Side-chain recognition in a minibinder designed against AcuB

The target was the acetoin utilization protein AcuB from Thermodesulfobacteriota, or possibly one domain of it: MLVGNWMNTKPVTVSPETSMMRASKLMKDTKSQGLCVVEEGGRLVGIVTDRDIKEASPSKATTLDVHELYYLLSEITIKDIMTTKLLTVHTNESVEKAALMLQKHQIGALPVLDDEEKLVGILSQSDVFDVLIRITGVQHGGFQFSIDLEDIPGTMAELVDFLNKRHARIMSILTAYEPEDIKYRKVFVRIQDMPHSEQEKLLSELGEKYHIRYTLKENLSDLL

The starting design was a 93-residue minibinder: GRAEAERIIREALRRFANGELTEDEARKRILQAVRKASVEENPSIKIEVQMLPSVLEFSIAILEEEKAQTGNKRLQALIEELIEFFYLRLMLN

Computed backbone of the complex, before any changes:
């Protein structure tokens, strides 16, 4: 999963001299959670997020009248509040790496650069969530089950063969490792919907061969 | 309430455009009208600068309408600054 394939290709940019008020409106108008800060000539010099704006604003200006608050806020520029410790990713780096960087540094978005160090996109936390939603196939419904699978060669191929022979259309297979269990991995499979009786038969036969951790079918229509 | 805030907003903008008010005087009148309307709709407002989201959205709609109806660049600039401030207030709420 490459950052360049999942990023927003039209990063919204501002100059360091842009007022915080104008930047806030631009974020709302463009429905973005972060702006790339570029100097004349297009050089990336910072990033600003809605959280940066909220933290720089008086939480409640309890002693100022509204007119005094206007002037206080009108003098704040992006240069005053932007993150200058630039963390960027390359188009050919993984979304997993980008997700770790977002989490480790507690930031909402990463500017994306190409081989020429040109700003070509922005990858947000929302983009990472979209990756999860799309690679699992959850938007297409179906049902999920989880099993314990021996972590040795061939067991995954056996699982896929088991499912194929029973005409289960696999939407996704994900694996996770418990730190304390080096012999087994947790496998999470999403299967395209099938008639209930066929689903019950499949899960019954699955349980004869594998340890089923859970099965799950959800009504997601309100979220779709 | 809102009808009075609308009247004050439009009047302040008209007087600014005609040179009867400075930019600062027009801005002050508009901000205070939005604040007053907010207090009237929710008297529990305790903070001097607090503005209701519903009144902010109403005022932005008026300002956008006024901006679209004028070719006066000075008036458009004042209106944009007020819209930017009201959106920041919405973000902070």
């Amino acid at each position: 999963m490459l950052v360049g394939n999942w990023m927003n290709t039209k990063p919204v940019t501002v100059s360091p001299e842009t007022s915080m008020m104008r930047a806030s409106k631009l974020m709302k108008d463009t429905k973005s959670q972060g702006l790339c800060v570029v100097e004349e000539g297009g050089r990336l010099v910072g990033i600003v997020t809605d959280r940066d704006i909220k933290e720089a604003s008086p939480s409640k200006a309890t002693t100022l009248d509204v007119h005094e608050l206007y002037y206080l806020l009108s003098e704040i520029t992006i240069k005053d509040i932007m993150t200058t410790k630039l963390l960027t990713v390359h188009t050919n780096e993984s979304v997993e790496k980008a997700a770790l960087m977002l989490q480790k540094h507690q930031i909402g978005a990463l500017p994306v650069l190409d081989d020429e160090e040109k700003l070509v996109g922005i990858l947000s936390q929302s983009d990472v969530f979209d990756v999860l939603i799309r690679i699992t196939g959850v938007q297409h419904g179906g049902f999920q089950f989880s099993i314990d699978l021996e972590d040795i060669p061939g067991t995954m191929a056996e699982l896929v063969d088991f499912l194929n022979k029973r005409h289960a259309r696999i939407m996704s297979i994900l694996t996770a490792y418990e730190p304390e269990d080096i012999k087994y991995r947790k496998v999470f499979v999403r299967i395209q919907d099938m008639p209930h009786s066929e689903q019950e038969k499949l899960l019954s036969e699955l349980g004869e061969k594998y340890h089923i951790r859970y099965t799950l079918k959800e009504n997601l229509s309100d979220l779709l | 309430g809102r009808a009075e805030a609308e009247r004050i907003i439009r009047e302040a903008l008209r007087r600014f455009a005609n040179g009867e008010l400075t930019e600062d005087e027009a801005r002050k009148r508009i901000l205070q009208a939005v604040r007053k309307a907010s207090v009237e709709e929710n008297p529990s407002i305790k903070i001097e600068v607090q503005m209701l989201p519903s009144v902010l959205e109403f005022s932005i709609a008026i300002l956008e309408e006024e901006k679209a109806q004028t070719g006066n660049k000075r008036l458009q600039a004042l209106i944009e600054e007020l819209i930017e401030f009201f959106y920041l207030r919405l973000m902070l709420n």

The site was largely helical and had two sides. Helix 2 of the binder and a loop faced target residues D65 to Y71, including V66, H67 and Y70. Helix 4 also reached that stretch, but lay mainly against the target's M21 to K28 and I53 to S57, together with L73.

All structures were generated by a model, and the effects on binding were predicted by scoring those interfaces, not measured. Each trial made substitutions in the template, the best binder up to that point.

Trial 1. I83E placed a carboxylate in helix 4, where isoleucine had packed against the target's K25. Predicted affinity decreased, and the starting design remained the template. The variant had no reliable bound pose. Although glutamate could in principle pair with lysine, this position may have been better suited to nonpolar contact with the lysine's hydrocarbon stem.

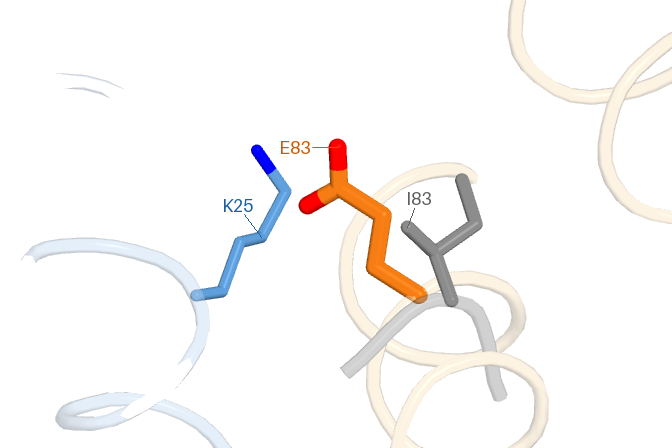
I83E beside target K25, with the old side chain in gray, the new one in orange and the target residue in blue. Each close-up shows one of several predicted models, with close polar atoms joined by dashes; the text counts only contacts that most of the models share.

Trial 2. E84M and L88Q were made together in helix 4. E84 had lain against the target's M21, R22 and K25, and L88 against its L73. The calculation disfavored the pair and could not place the variant with confidence. Removing an acid near basic residues and putting an amide on a nonpolar surface were both plausible costs, but they could not be separated.

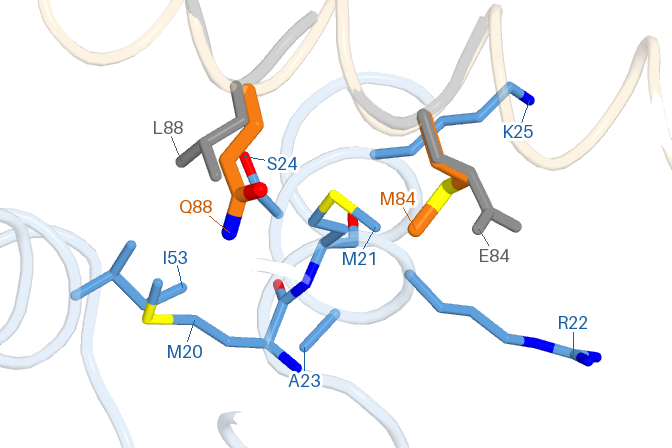
E84M and L88Q overlaid on the template's pose, near target M21, R22, S24 and K25.

Trial 3. L31R changed a helix 2 leucine that touched the target's V66, H67 and Y70. The variant scored below the template, and its binding mode was uncertain. A patch formed by a valine and two rings probably offered too little to repay the desolvation of a charged group.

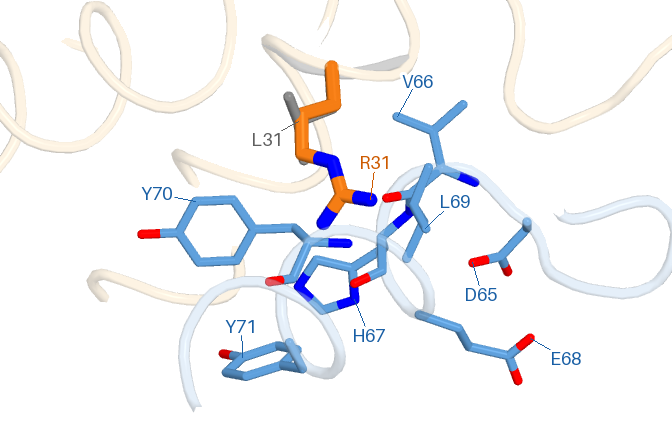
L31R overlaid on the template's pose, near target V66, H67 and Y70.

Trial 4. K28R exchanged one basic side chain for another in helix 2, where the lysine had rested on the target's H67. The modelled interaction got stronger, and the variant became the template. Arginine had the same partner, so the contacts alone did not explain the gain, though its flat guanidinium group may have fitted the histidine ring better.

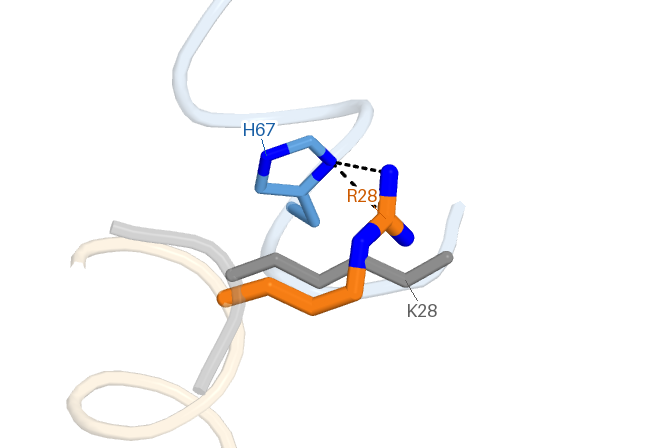
K28R next to target H67.

Trial 5. L31F put an aromatic ring in place of the leucine facing the target's V66, H67 and Y70. Predicted affinity increased, and F31 was carried forward. It kept all three partners, probably covering them with a broader nonpolar face. Elsewhere, binder V49 picked up contact with V66, while binder R27 lost a hydrogen bond to Y70 and binder F85 lost contact with L69.

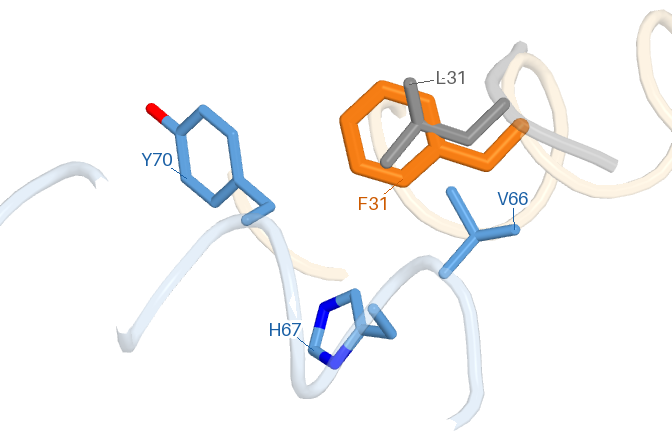
L31F with target V66, H67 and Y70.

Trial 6. F85L and L88F swapped an aromatic and an aliphatic side chain in helix 4. In the template, F85 touched the target's M21, V66, Y70 and L73, and L88 touched M21 and L73. The swap was strongly disfavored by the calculation, and no dependable pose emerged. Since the composition was unchanged, shape was the likely issue: leucine may have left a gap at 85, or phenylalanine may have crowded 88.

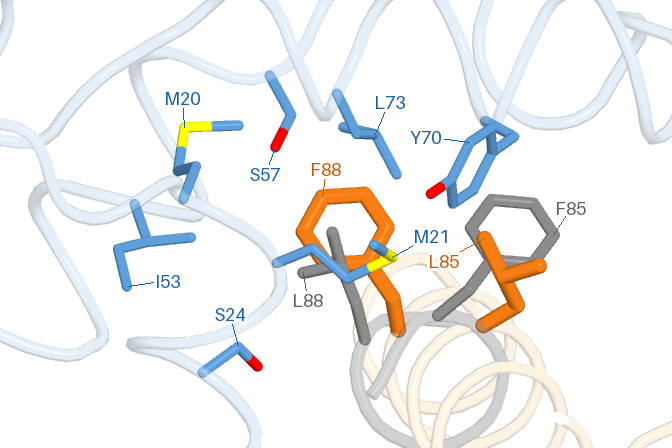
F85L and L88F among target M20, M21, S24, Y70 and L73.

Trial 7. F31R replaced the ring lying on the target's V66, H67 and Y70 with a charged side chain. The modelled interaction got much weaker, and the binder's placement was unresolved. Arginine had now scored below both leucine and phenylalanine here, which suggested that the patch preferred a nonpolar partner.

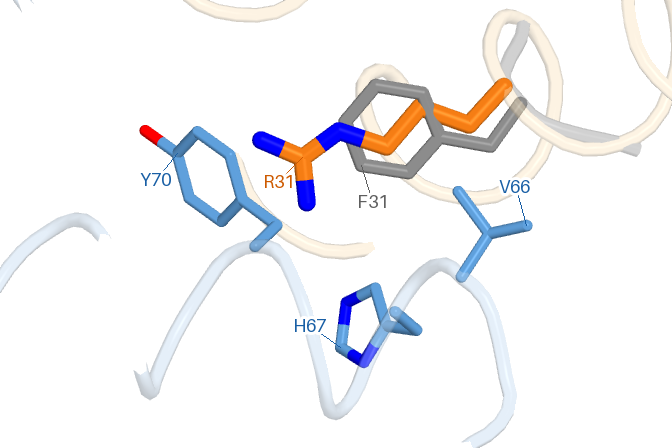
F31R overlaid on the template's pose, with target V66, H67 and Y70.

Trial 8. F31W enlarged the same ring, while M91G removed a helix 4 side chain that touched the target's S24, D50, I53 and K54. Predicted affinity fell sharply, with no trustworthy model of the complex. Tryptophan may have been too bulky, but glycine both gives up packing and tends to destabilize helices, so either substitution could have been responsible.

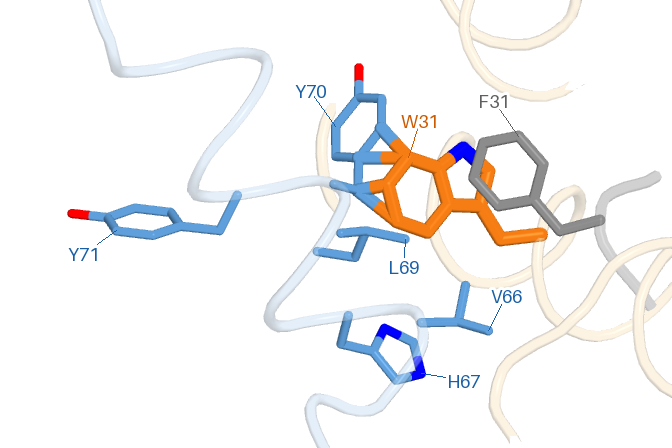
F31W near target V66, H67, L69, Y70 and Y71.

Trial 9. M91L put a branched side chain in place of the methionine contacting the target's S24, D50, I53 and K54. The variant scored about level with the template and was not adopted. Leucine retained only I53 and K54, which suggested that nonpolar packing on those residues mattered more than reaching S24 and D50.

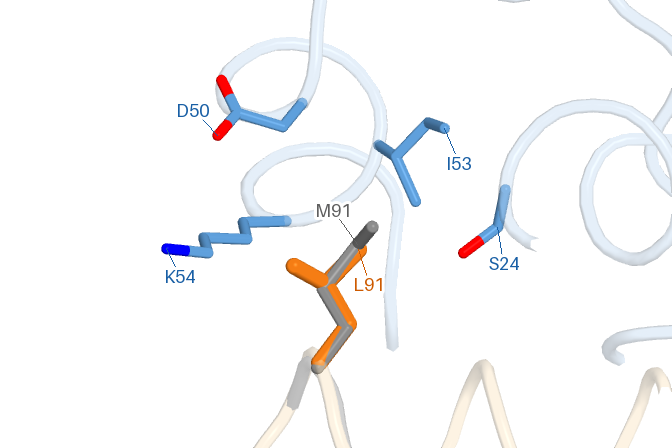
M91L with target S24, D50, I53 and K54.

Trial 10. E80D and I83V shortened two helix 4 residues that packed on the target's K25, with E80 also forming a salt bridge to it. Predicted affinity was essentially unchanged, and the template stayed. V83 still touched K25, whereas D80 made no persistent contact. Unless the two effects cancelled, the salt bridge contributed little and a smaller nonpolar residue sufficed at 83.

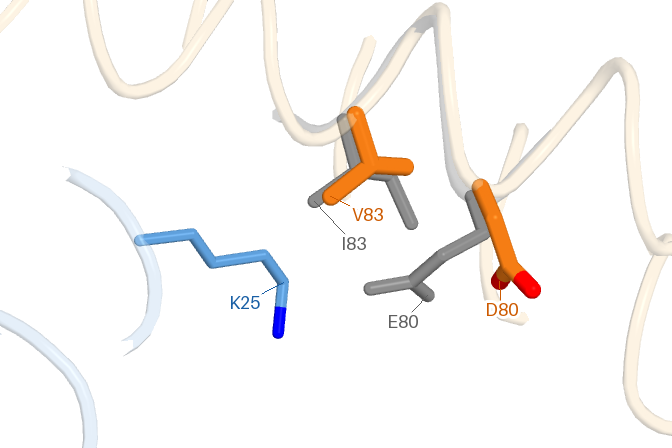
E80D and I83V beside target K25.

Trial 11. E84R was combined with L88Q. E84 had packed on the target's M21, R22 and K25 and formed a salt bridge with R22, while L88 touched M21 and L73. The variant scored far below the template and lacked a credible pose. Arginine could have been repelled by R22 and K25, but the polar Q88, shared with trial 2, could also have accounted for the loss.

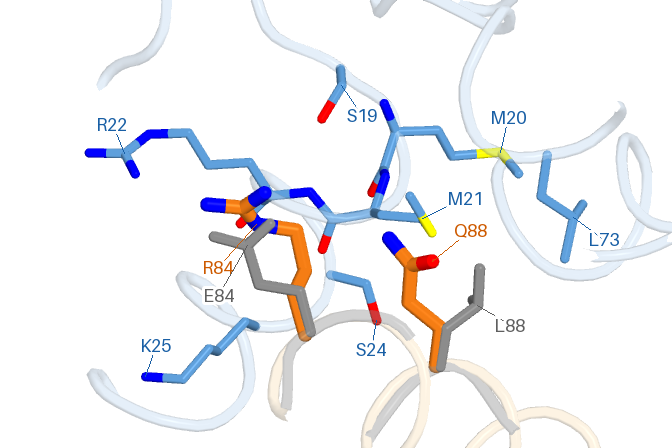
E84R and L88Q overlaid on the template's pose, near target M21, R22, K25 and L73.

Trial 12. Y87N and L88A reduced two adjacent side chains in helix 4. Y87 had lain along the target's K25 and K28, and L88 on M21 and L73. The calculation heavily disfavored the variant and gave no firm binding geometry. Lost packing surface was the likely cause, although the share of each position was unknown.

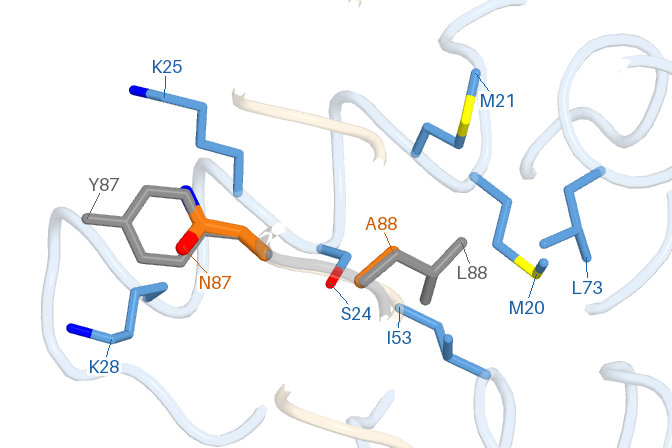
Y87N and L88A overlaid on the template's pose, near target M21, K25, K28 and L73.

Trial 13. I47S changed a loop residue that touched the target's K60, and E81D shortened a helix 4 acid that was hydrogen-bonded to the target's Y70. The pair scored above the template, and both were kept. S47 had no lasting contact and D81 only grazed Y70, so the contacts did not account for the improvement, and neither substitution could be credited alone.

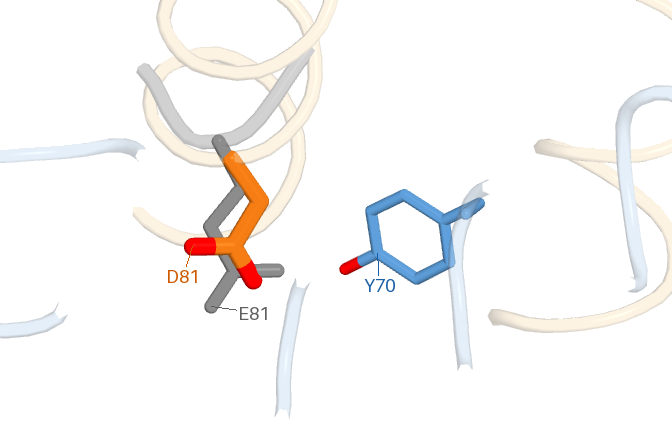
E81D next to target Y70.

Trial 14. E48K reversed the charge of a loop residue that brushed the target's L64 and V66. With it came M91I, at a methionine then touching D50, I53 and K54. The calculation favored this variant, which became the template. K48 made only glancing contacts, while I91 kept the methionine's partners and added S24. Binder L88 gained M20 and S24, and binder E80 packed on K25, though binder R89 left L69. Helix 4 may have settled more closely, but an electrostatic contribution from K48 could not be excluded.

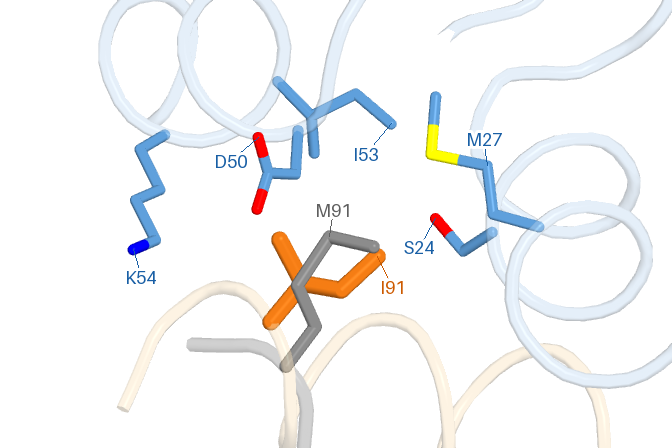
M91I among target S24, M27, D50, I53 and K54.

Trial 15. M51L and L52D altered the binder's loop, where M51 touched the target's V66 and L52 had no regular partner. The modelled interaction got weaker. L51 still met V66, and D52 made no stable contact. Binder V49 shifted from V66 to L64, and binder R89 regained L69, while binder E80 and L88 lost packing on K25 and M20, respectively. Either substitution may have reshaped the loop and disturbed the wider fit.

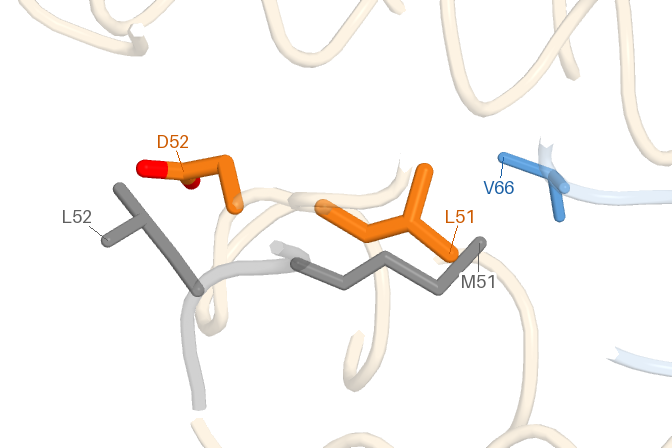
M51L and L52D near target V66.

Trial 16. E84D shortened the helix 4 acid that lay against the target's M21, R22 and K25. Predicted affinity decreased, so glutamate was retained. D84 kept those partners and formed a salt bridge with R22, but binder E80 lost its packing and salt bridge with K25, and binder I91 lost D50. The shorter side chain, which is also less suited to a helix, may have altered how helix 4 sat on the target.

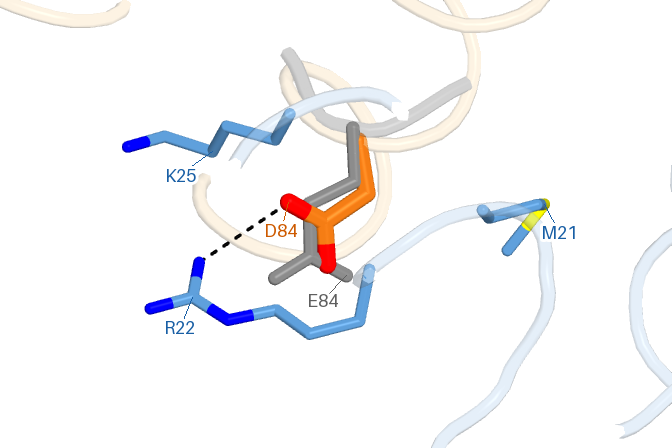
E84D with target M21, R22 and K25.

The best design overall came from trial 14 and carried K28R, L31F, I47S, E48K, E81D and M91I. Its predicted affinity was far higher than that of the starting design, and its interface was modelled with confidence. Its sequence was: GRAEAERIIREALRRFANGELTEDEARRRIFQAVRKASVEENPSIKSKVQMLPSVLEFSIAILEEEKAQTGNKRLQALIEDLIEFFYLRLILN

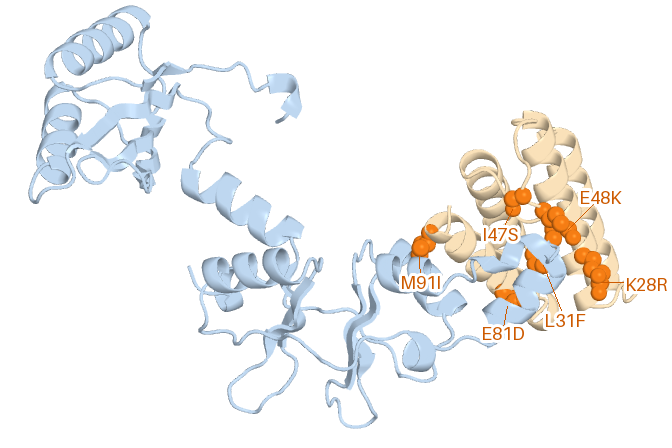
The final complex, with the target in pale blue, the binder in pale orange and the side chains that differ from the start as orange spheres.

On helix 2, the predictions favored phenylalanine at binder position 31, against the target's V66, H67 and Y70, and arginine at 28, which was hydrogen-bonded to H67 in the final model. Binder D24, R27 and D81 supplied further hydrogen bonds to H67, Y70 or Y71, and V49 and M51 packed on V66.

On helix 4, the predictions favored a nonpolar residue at 83 beside the target's K25, and glutamate over aspartate at 84, facing M21, R22 and K25. F85, Y87 and L88 formed a packing surface best left intact, although they were only ever changed in pairs of substitutions. Position 91 accommodated methionine, leucine or isoleucine against I53 and K54, with isoleucine favored in combination with K48.

The calculations argued against arginine at 31, glutamate at 83, and combinations that made position 88 polar, small or aromatic. Overall, they favored well-fitted nonpolar packing with polar contacts around it, and an added salt bridge did not guarantee a stronger predicted interaction.